# Side-chain replacements in a minibinder against a UrcA family protein

The surface covered in this study belonged to a UrcA family protein from Citromicrobium. It comprised one face of a helix, bearing histidine, valine and aspartate side chains, and neighboring loops that offered both nonpolar groups and exposed backbone. All structures and binding effects described here were predicted by computation, and none should be taken as an experimental finding.

Target sequence: MRVFCLFAMASVAISGAQAGSIATGPFYLTYEDQALQPKSDHAFGVIDDVVASVPNARIYACALDETLPRAGERLERVRARLSETVAERAELDVKAQCPEPVVAAVPTSVDETSLVLWIDLSTAG

Starting binder, 83 residues: PSPRARRLIERALEIMKQMLDDPSGAEVLVGHGVIPRETAEDPNALEIIRASLEKGSENALEALVRFLNHLRGKWLRAKAAQQ

Folding the sequences together gives this model.
């Protein structure tokens, strides 16, 4: 069991990448077997809404385990989709591997093949 | 917190209280990742939320209030359409 609930991430007020930041998410993109599209596109809809309504958001995406067979291809498709949304209005930070604090926070019910997305509402540029 | 941050916190709490008083509003907050489901179901939700907001910067709080206003608008329109 992971000890850390993303109160850092789920604590909307404080758990972005910086002190004083507020984040939304996390969202987990889950996949069937060899699929390159996630089972649900809900997270992309939320991100579209944030970018449309909030200036200077920063969008994060990463794989829980970059070493798994489809991780790179799935993440590249996510990067491409998010790049369309953010354009010049927001920042996008895509890492091949989620940082250890993020991994430690993920509930054990979340499949290791998942990707993690979240939004920091507070970045000033 | 600054006086402006305090007003932003109260505004955010006001919007979230309105939404949390209705199960459909709570689902919008949870579904958009504003609060975890565990918090939405906690009888002390607003105190938990307040504690978190008090750590937010003025810029983060302003962004949150903008997003909450957007979410509330969507929620109210969806409710009206169900009438």

The binder laid its fifth helix across this surface, with further contacts from its second and fourth helices and its loops. Each trial made one or two replacements in the working design, meaning the best binder found up to that point.

## Trial 1: Lys55→Trp and Ser57→Tyr

Lys55, in the binder's fourth helix, grazed target Ala13, Ile14 and Gly20, while loop residue Ser57 hydrogen-bonded to the backbone of that glycine. With both replacements, the binder was predicted to rank far below the working design. Neither new ring found a steady contact, and the binder moved, losing several fifth-helix contacts. Their bulk may have been hard to accommodate, though neither could be blamed alone.

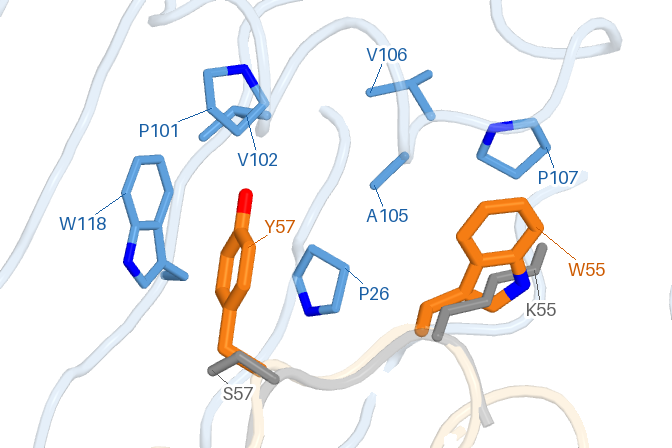
Lys55→Trp and Ser57→Tyr, with the old binder laid onto the new pose, showing old side chains in gray, new ones in orange and target residues, including Pro26, Val102 and Trp118, in blue. The close-ups each come from a single predicted structure, whose polar contacts are dashed; the text goes by what most predictions agree on, which may be fewer bonds.

## Trial 2: Leu64→Phe

Leu64, on the binder's fifth helix, rested against target Ile22 and Leu121. The Leu64→Phe variant was predicted to engage the target far less strongly than the working design. No reliable bound arrangement emerged. A rigid aromatic ring may have fitted poorly between these aliphatic side chains despite being hydrophobic itself.

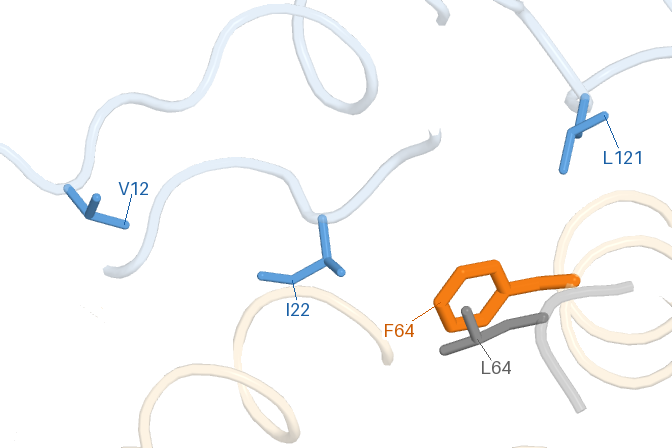
Leu64→Phe with target Val12, Ile22 and Leu121.

## Trial 3: Gly31→Tyr

Gly31, in the binder's second helix, made a backbone hydrogen bond to target His42. In the modelled complex, the variant bound more favorably than the working design, and Tyr31 was carried forward. The bond survived, and the ring lay against target His42 and Val46. As the binder resettled, its His32 hydrogen-bonded to target Asp49 and its Pro36 met target Cys5. The gain could have come from the ring's packing, the altered seating or both.

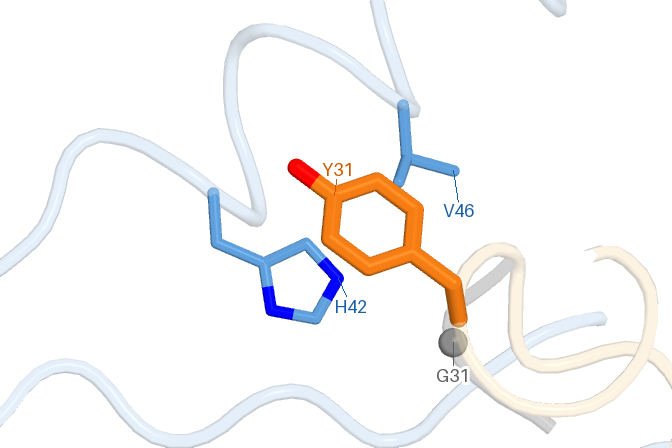
Gly31→Tyr with target His42 and Val46.

## Trial 4: Lys55→Arg

Binder Lys55 now only brushed target Gly20. Modelled with the target, the arginine variant seemed about equal to the working design and was not kept. Arg55 formed a main-chain hydrogen bond with target Gly20. That bond made no use of the guanidinium group and the charge was unchanged, which may explain the tie.

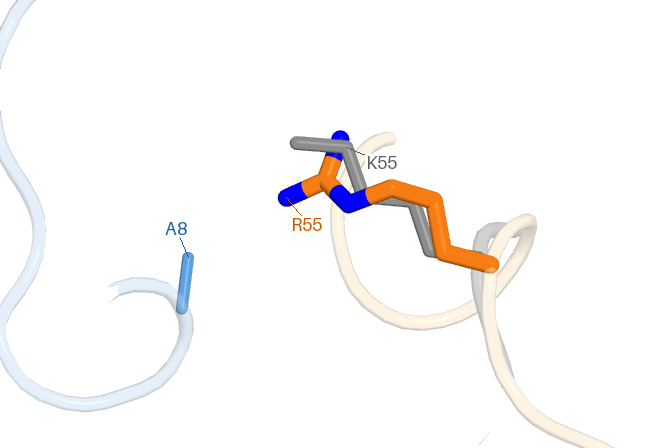
Lys55→Arg with target Ala8.

## Trial 5: Ala60→Thr

Ala60, on the binder's fifth helix, nestled among target Ser21, Ile22 and Ser122. When threonine took its place, predicted affinity fell sharply. Thr60 touched target Ile22, Leu121 and Ser122, but the binder was displaced and lost packing against target Cys5 and Gly20. The space probably had too little room for a β-branched side chain.

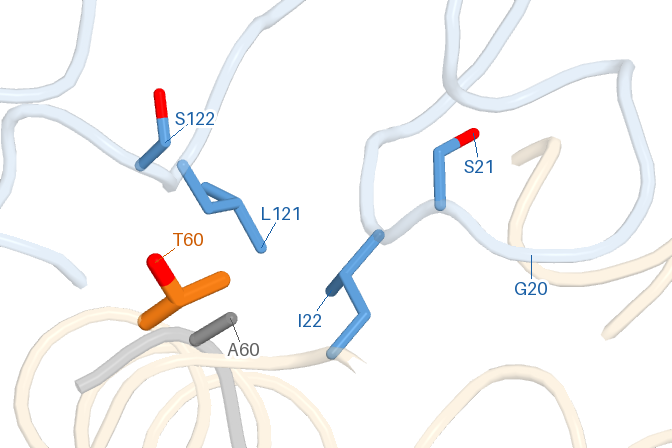
Ala60→Thr with target Gly20, Ser21, Ile22, Leu121 and Ser122.

## Trial 6: Arg66→Glu and Phe67→Gly

On the same binder helix, Arg66 leaned on target Pro55, and Phe67 spanned target Thr24, Asp49, Val50 and Val54. The binder bearing both replacements underperformed the working design by a wide predicted margin. It could not be placed on the target with confidence. Loss of the ring was a plausible cause, but the charge reversal and glycine's tendency to loosen helices could also have contributed.

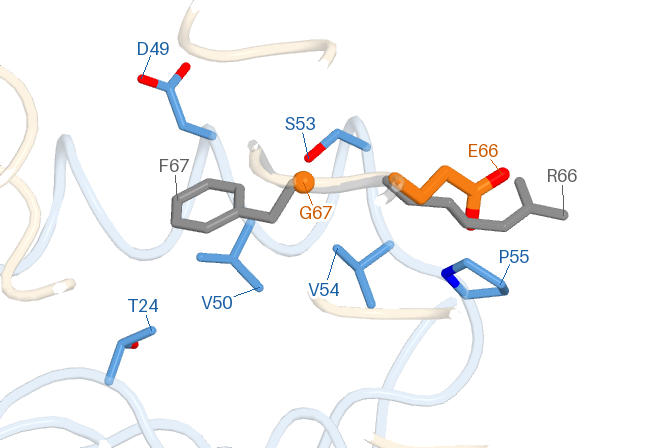
Arg66→Glu and Phe67→Gly, laid onto the earlier design's pose, with target Thr24, Asp49, Val50, Val54 and Pro55.

## Trial 7: Met16→His and Tyr31→Lys

Met16, in the binder's first helix, had no lasting target contact, whereas Tyr31 engaged target His42 and Val46. With these replacements, the binder ranked far below the working design in the predictions. His16 likewise found no partner, and in the repositioned binder Lys31 merely skimmed target Phe27. Losing both the packing and the backbone bond at position 31 probably mattered, although His16 might also have disturbed the fold.

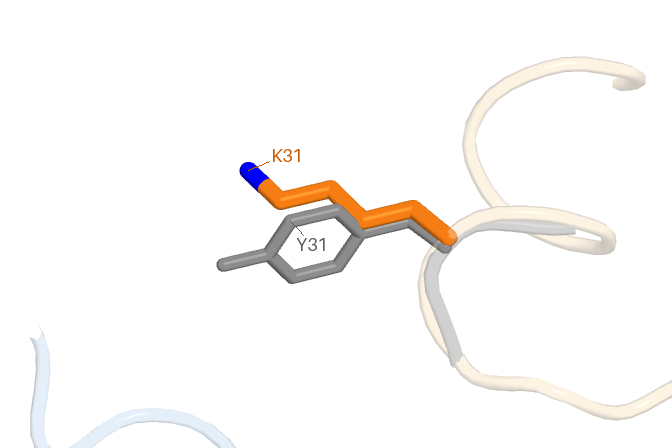
Tyr31→Lys, with the old binder laid onto the new pose and no target residue near enough to draw.

## Trial 8: Tyr31→Gly and Ser52→Glu

Binder Tyr31 covered target His42 and Val46, and Ser52, in the fourth helix, touched target Phe7. The variant was computed to engage the target about as strongly as the working design, which stayed in place. Gly31 kept the backbone bond to target His42, Glu52 had no steady contact, and binder His32 and Lys74 gained packing against target Asp49. The ring thus seemed dispensable in this combination, perhaps because other contacts compensated.

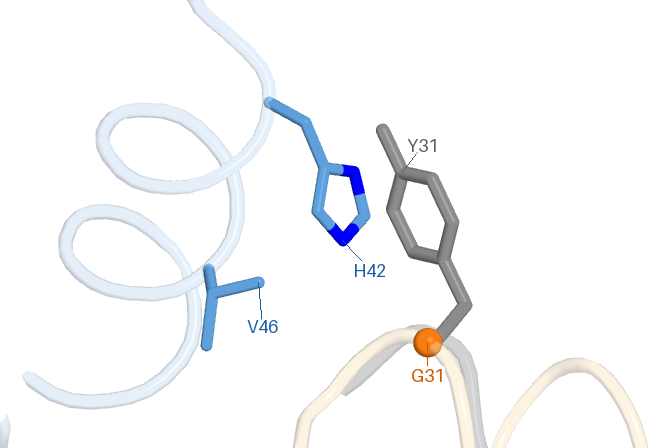
Tyr31→Gly with target His42 and Val46.

## Trial 9: Tyr31→Glu and Ser57→Thr

Binder Tyr31 lay against target His42 and Val46, and Ser57 against target Gly20. In the computed complex, the double variant bound less favorably than the working design. Both positions kept their backbone hydrogen bonds, but the ring's packing vanished, the binder shifted, and its His32 lost the bond to target Asp49. A carboxylate may have suited this partly acidic helix face poorly, though its effect was not separated from that of Thr57.

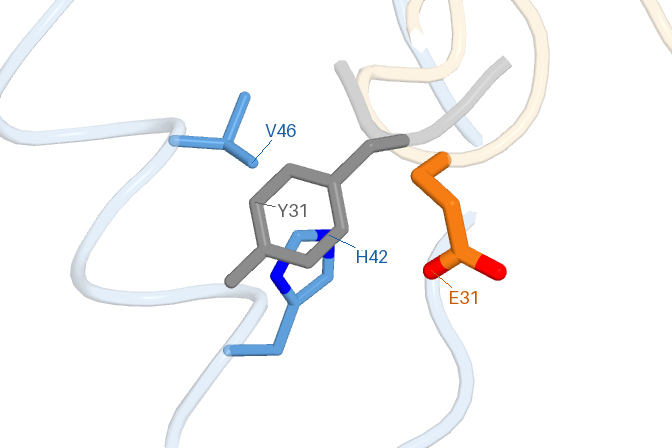
Tyr31→Glu with target His42 and Val46.

## Trial 10: Ile35→Leu

Ile35, in a binder loop, made glancing contact with target Phe7. The modelled leucine variant seemed no different as a binder and was set aside. Leu35 touched target Leu6 just as lightly, suggesting that the position of the side chain's branch mattered little here.

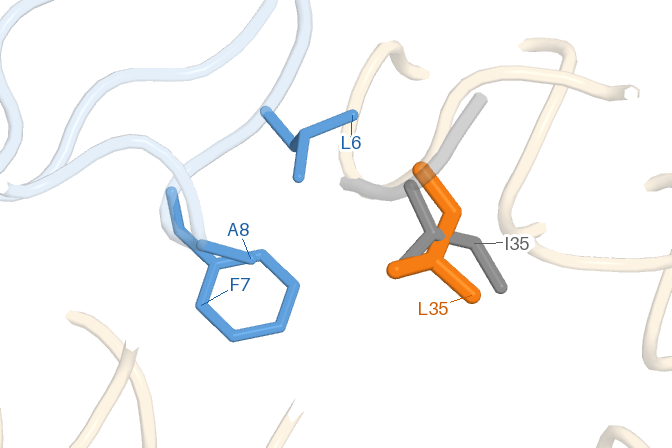
Ile35→Leu with target Leu6, Phe7 and Ala8.

## Trial 11: Ile35→Tyr and Leu64→Pro

Binder Ile35 grazed target Phe7, while Leu64 sat against target Phe7, Ile22 and Leu121. When both were replaced, predicted affinity fell. Tyr35 scarcely reached target Leu6, and Pro64 kept the leucine's partners. Contacts appeared with target Val3 and Val54, but binder Ser57 lost its hold on target Gly20. Proline, which lacks the amide hydrogen used in helical bonding, may have distorted the fifth helix, though it was not tested alone.

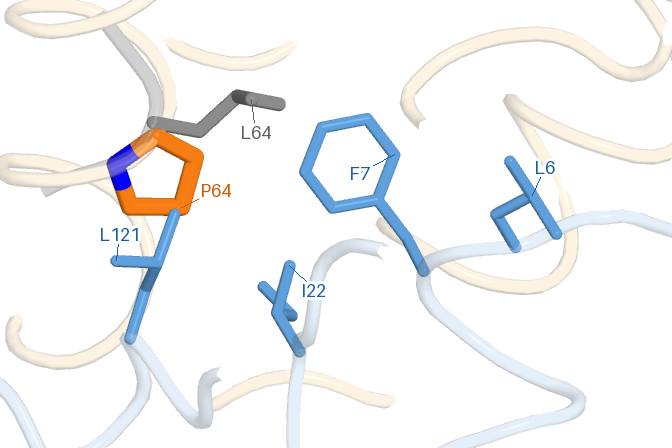
Leu64→Pro with target Leu6, Phe7, Ile22 and Leu121.

## Trial 12: Gly33→Tyr

Gly33, in a binder loop, shared a main-chain hydrogen bond with target Gly25. The binder bearing tyrosine was predicted to perform like the working design and was not adopted. The ring lay against target Gly25, Phe27 and His42, but the hydrogen bond disappeared, and in the shifted binder Phe67 left target Thr24. Gains and losses apparently cancelled.

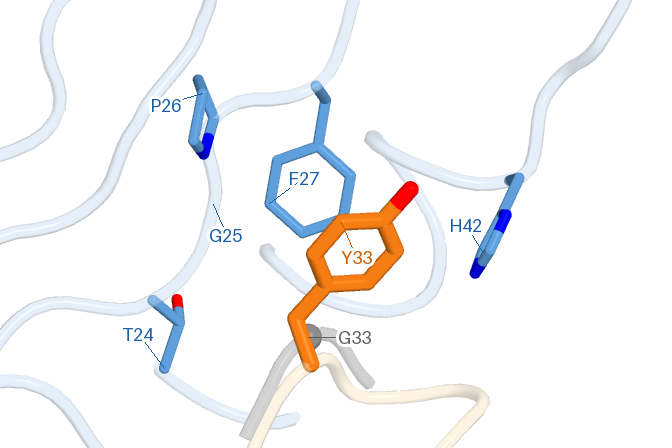
Gly33→Tyr with target Thr24, Gly25, Phe27 and His42.

## Trial 13: Gly33→His and Leu61→Tyr

Binder Gly33 bonded to target Gly25, and Leu61, on the fifth helix, touched target Ile22. With this pair, the binder's predicted rank dropped below that of the working design. His33 exchanged the original bond for one to the backbone of target Pro26 and met target Gly25 and Phe27. Tyr61 stayed on target Ile22, while binder Pro36 left target Cys5. These contacts did not clearly explain the decline.

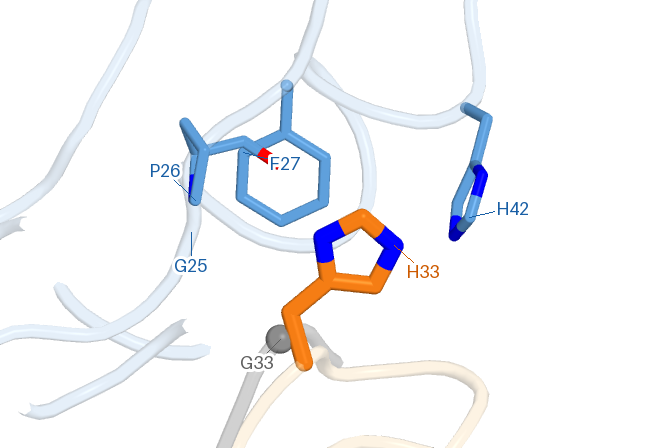
Gly33→His with target Gly25, Pro26, Phe27 and His42.

## Trial 14: Val34→Arg

Val34, in the binder loop after the second helix, lightly touched target Leu6 and Phe7. The arginine variant was predicted to engage the target far less strongly than the working design. Arg34 hydrogen-bonded to target Thr24 and the backbone of target Ala23, but the binder moved, parting its Phe67 from target Thr24 and its Pro36 from target Cys5. The new bonds probably could not repay the lost packing and the cost of desolvating a charge.

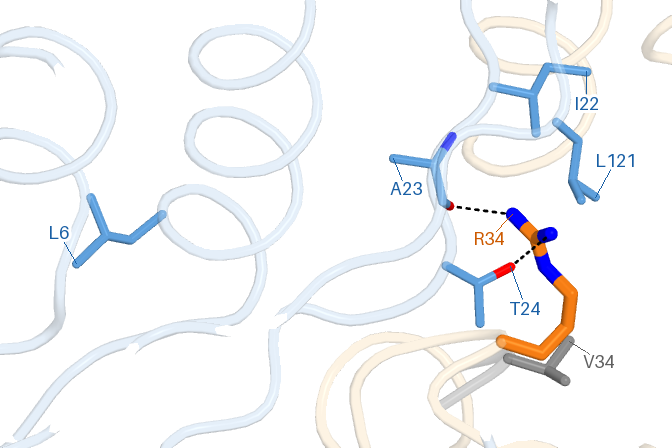
Val34→Arg with target Leu6, Ile22, Ala23, Thr24 and Leu121.

## Trial 15: Pro36→Glu

Binder Pro36, in the same loop, rested on target Cys5. In the modelled complex, the variant bound about as favorably as the working design, which was retained. Glu36 only skimmed target Leu6, Met9 and Ala10, so the proline's contact probably contributed little.

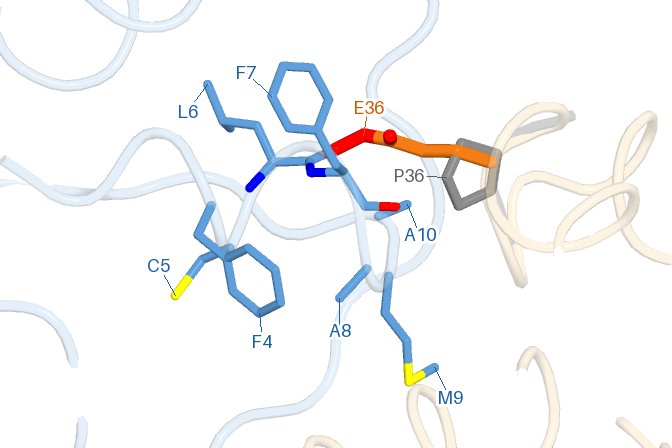
Pro36→Glu with target Cys5, Leu6, Met9 and Ala10.

## Trial 16: Thr39→Ile and Ala63→Gly

Thr39, in the binder's third helix, had no steady target contact, and Ala63, in the fifth, touched target Leu121. When both replacements went in, predicted affinity rose, and the variant became the working design. Ile39 found no partner, and Gly63 only brushed target Val54, Leu121 and Thr123. However, target Thr123 gained a main-chain hydrogen bond with binder Asn59 and packing from binder Glu62, while contacts with target Cys5 and Ser122 lapsed. Removing a methyl group may have let the helix settle closer, but an indirect contribution from Ile39 could not be excluded.

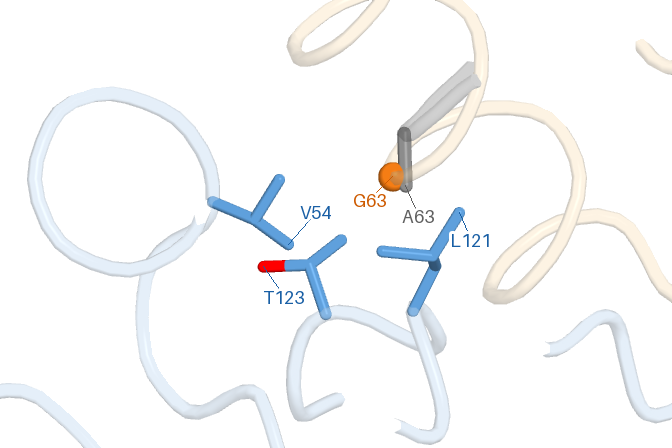
Ala63→Gly with target Val54, Leu121 and Thr123.

## Trial 17: Phe67→Val

Binder Phe67 now bridged target Thr24, Asp49, Val50, Val54 and Leu121. Modelled with the target, the valine variant seemed a weaker binder than the working design. Val67 reached only target Leu121, and the repositioned binder lost the hydrogen bonds made by its His32 and Asn59, despite gaining others to target Gly20. Valine was probably too short to fill the site.

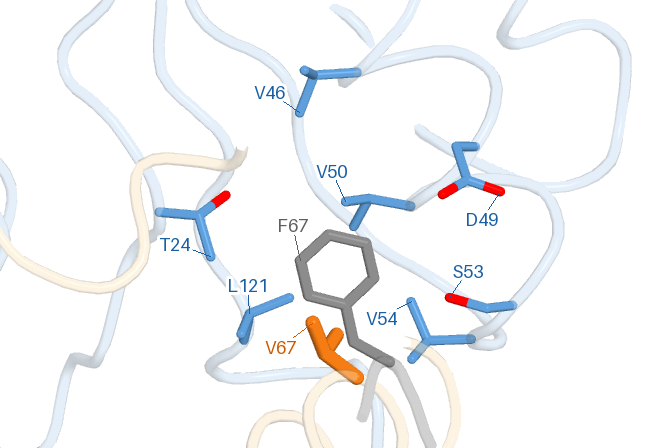
Phe67→Val with target Thr24, Asp49, Val50, Val54 and Leu121.

## Trial 18: Lys55→Tyr

Binder Lys55 still made only slight contact with target Gly20. The binder bearing tyrosine performed like the working design in the predictions, and lysine was kept. Tyr55 was similarly peripheral, although binder Ser57 gained a hydrogen bond to the backbone of target Gly20. The side chain at position 55 seemed to matter little.

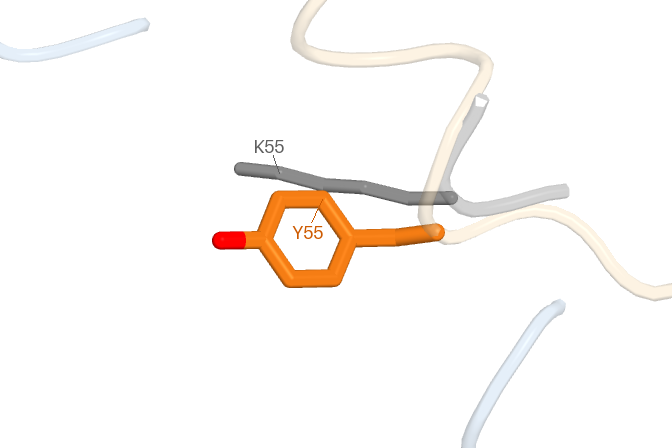
Lys55→Tyr, with no target residue near enough to draw.

## The design bearing Gly31→Tyr, Thr39→Ile and Ala63→Gly

The best design overall carried these three replacements. It was predicted to rank far above the starting binder, and its interface was modelled with confidence.

Final binder: PSPRARRLIERALEIMKQMLDDPSGAEVLVYHGVIPREIAEDPNALEIIRASLEKGSENALEGLVRFLNHLRGKWLRAKAAQQ

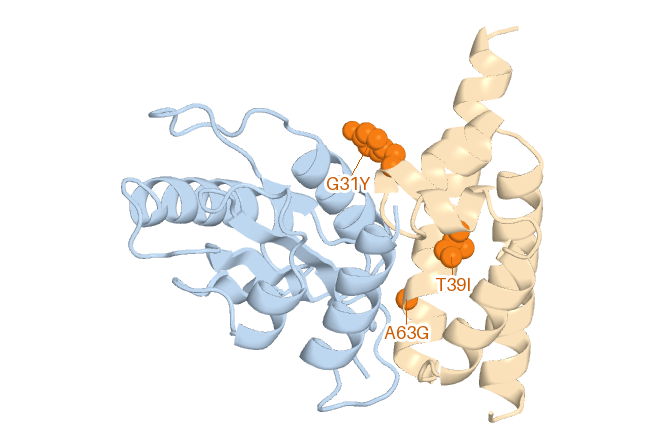
The whole final complex, with the target in pale blue, the binder in pale orange and the side chains that differ from the start as orange spheres.

## What the predictions favored

The binder's fifth helix carried most of the interface. The predictions favored a small residue at position 60 against target Ser21 and Ile22, leucine at 64 against target Ile22 and Leu121, and a large aromatic side chain at 67 over target Val50 and Val54. Glycine at 63 was favored together with isoleucine at 39. Binder His32, His70 and Lys74 supplied polar partners for target Asp49, although none was tested by replacement.

Around that core, binder positions 31, 33, 57 and 59 made backbone hydrogen bonds to target His42, Gly25, Gly20 and Thr123, respectively. Tyrosine at 31 improved on glycine as a single replacement, though glycine matched it when paired with Glu52. Binder positions 33, 35, 36 and 55 tolerated the single replacements tried, without gain.

The predictions disfavored threonine at binder position 60, phenylalanine at 64, a smaller side chain at 67 and arginine at 34. Charged residues at 31, tyrosine at 57 or 61 and proline at 64 were also suspect, but each appeared only in a paired trial. On the whole, the modelled surface favored side chains sized to their sites, and a new hydrogen bond did not make up for disturbing the existing fit.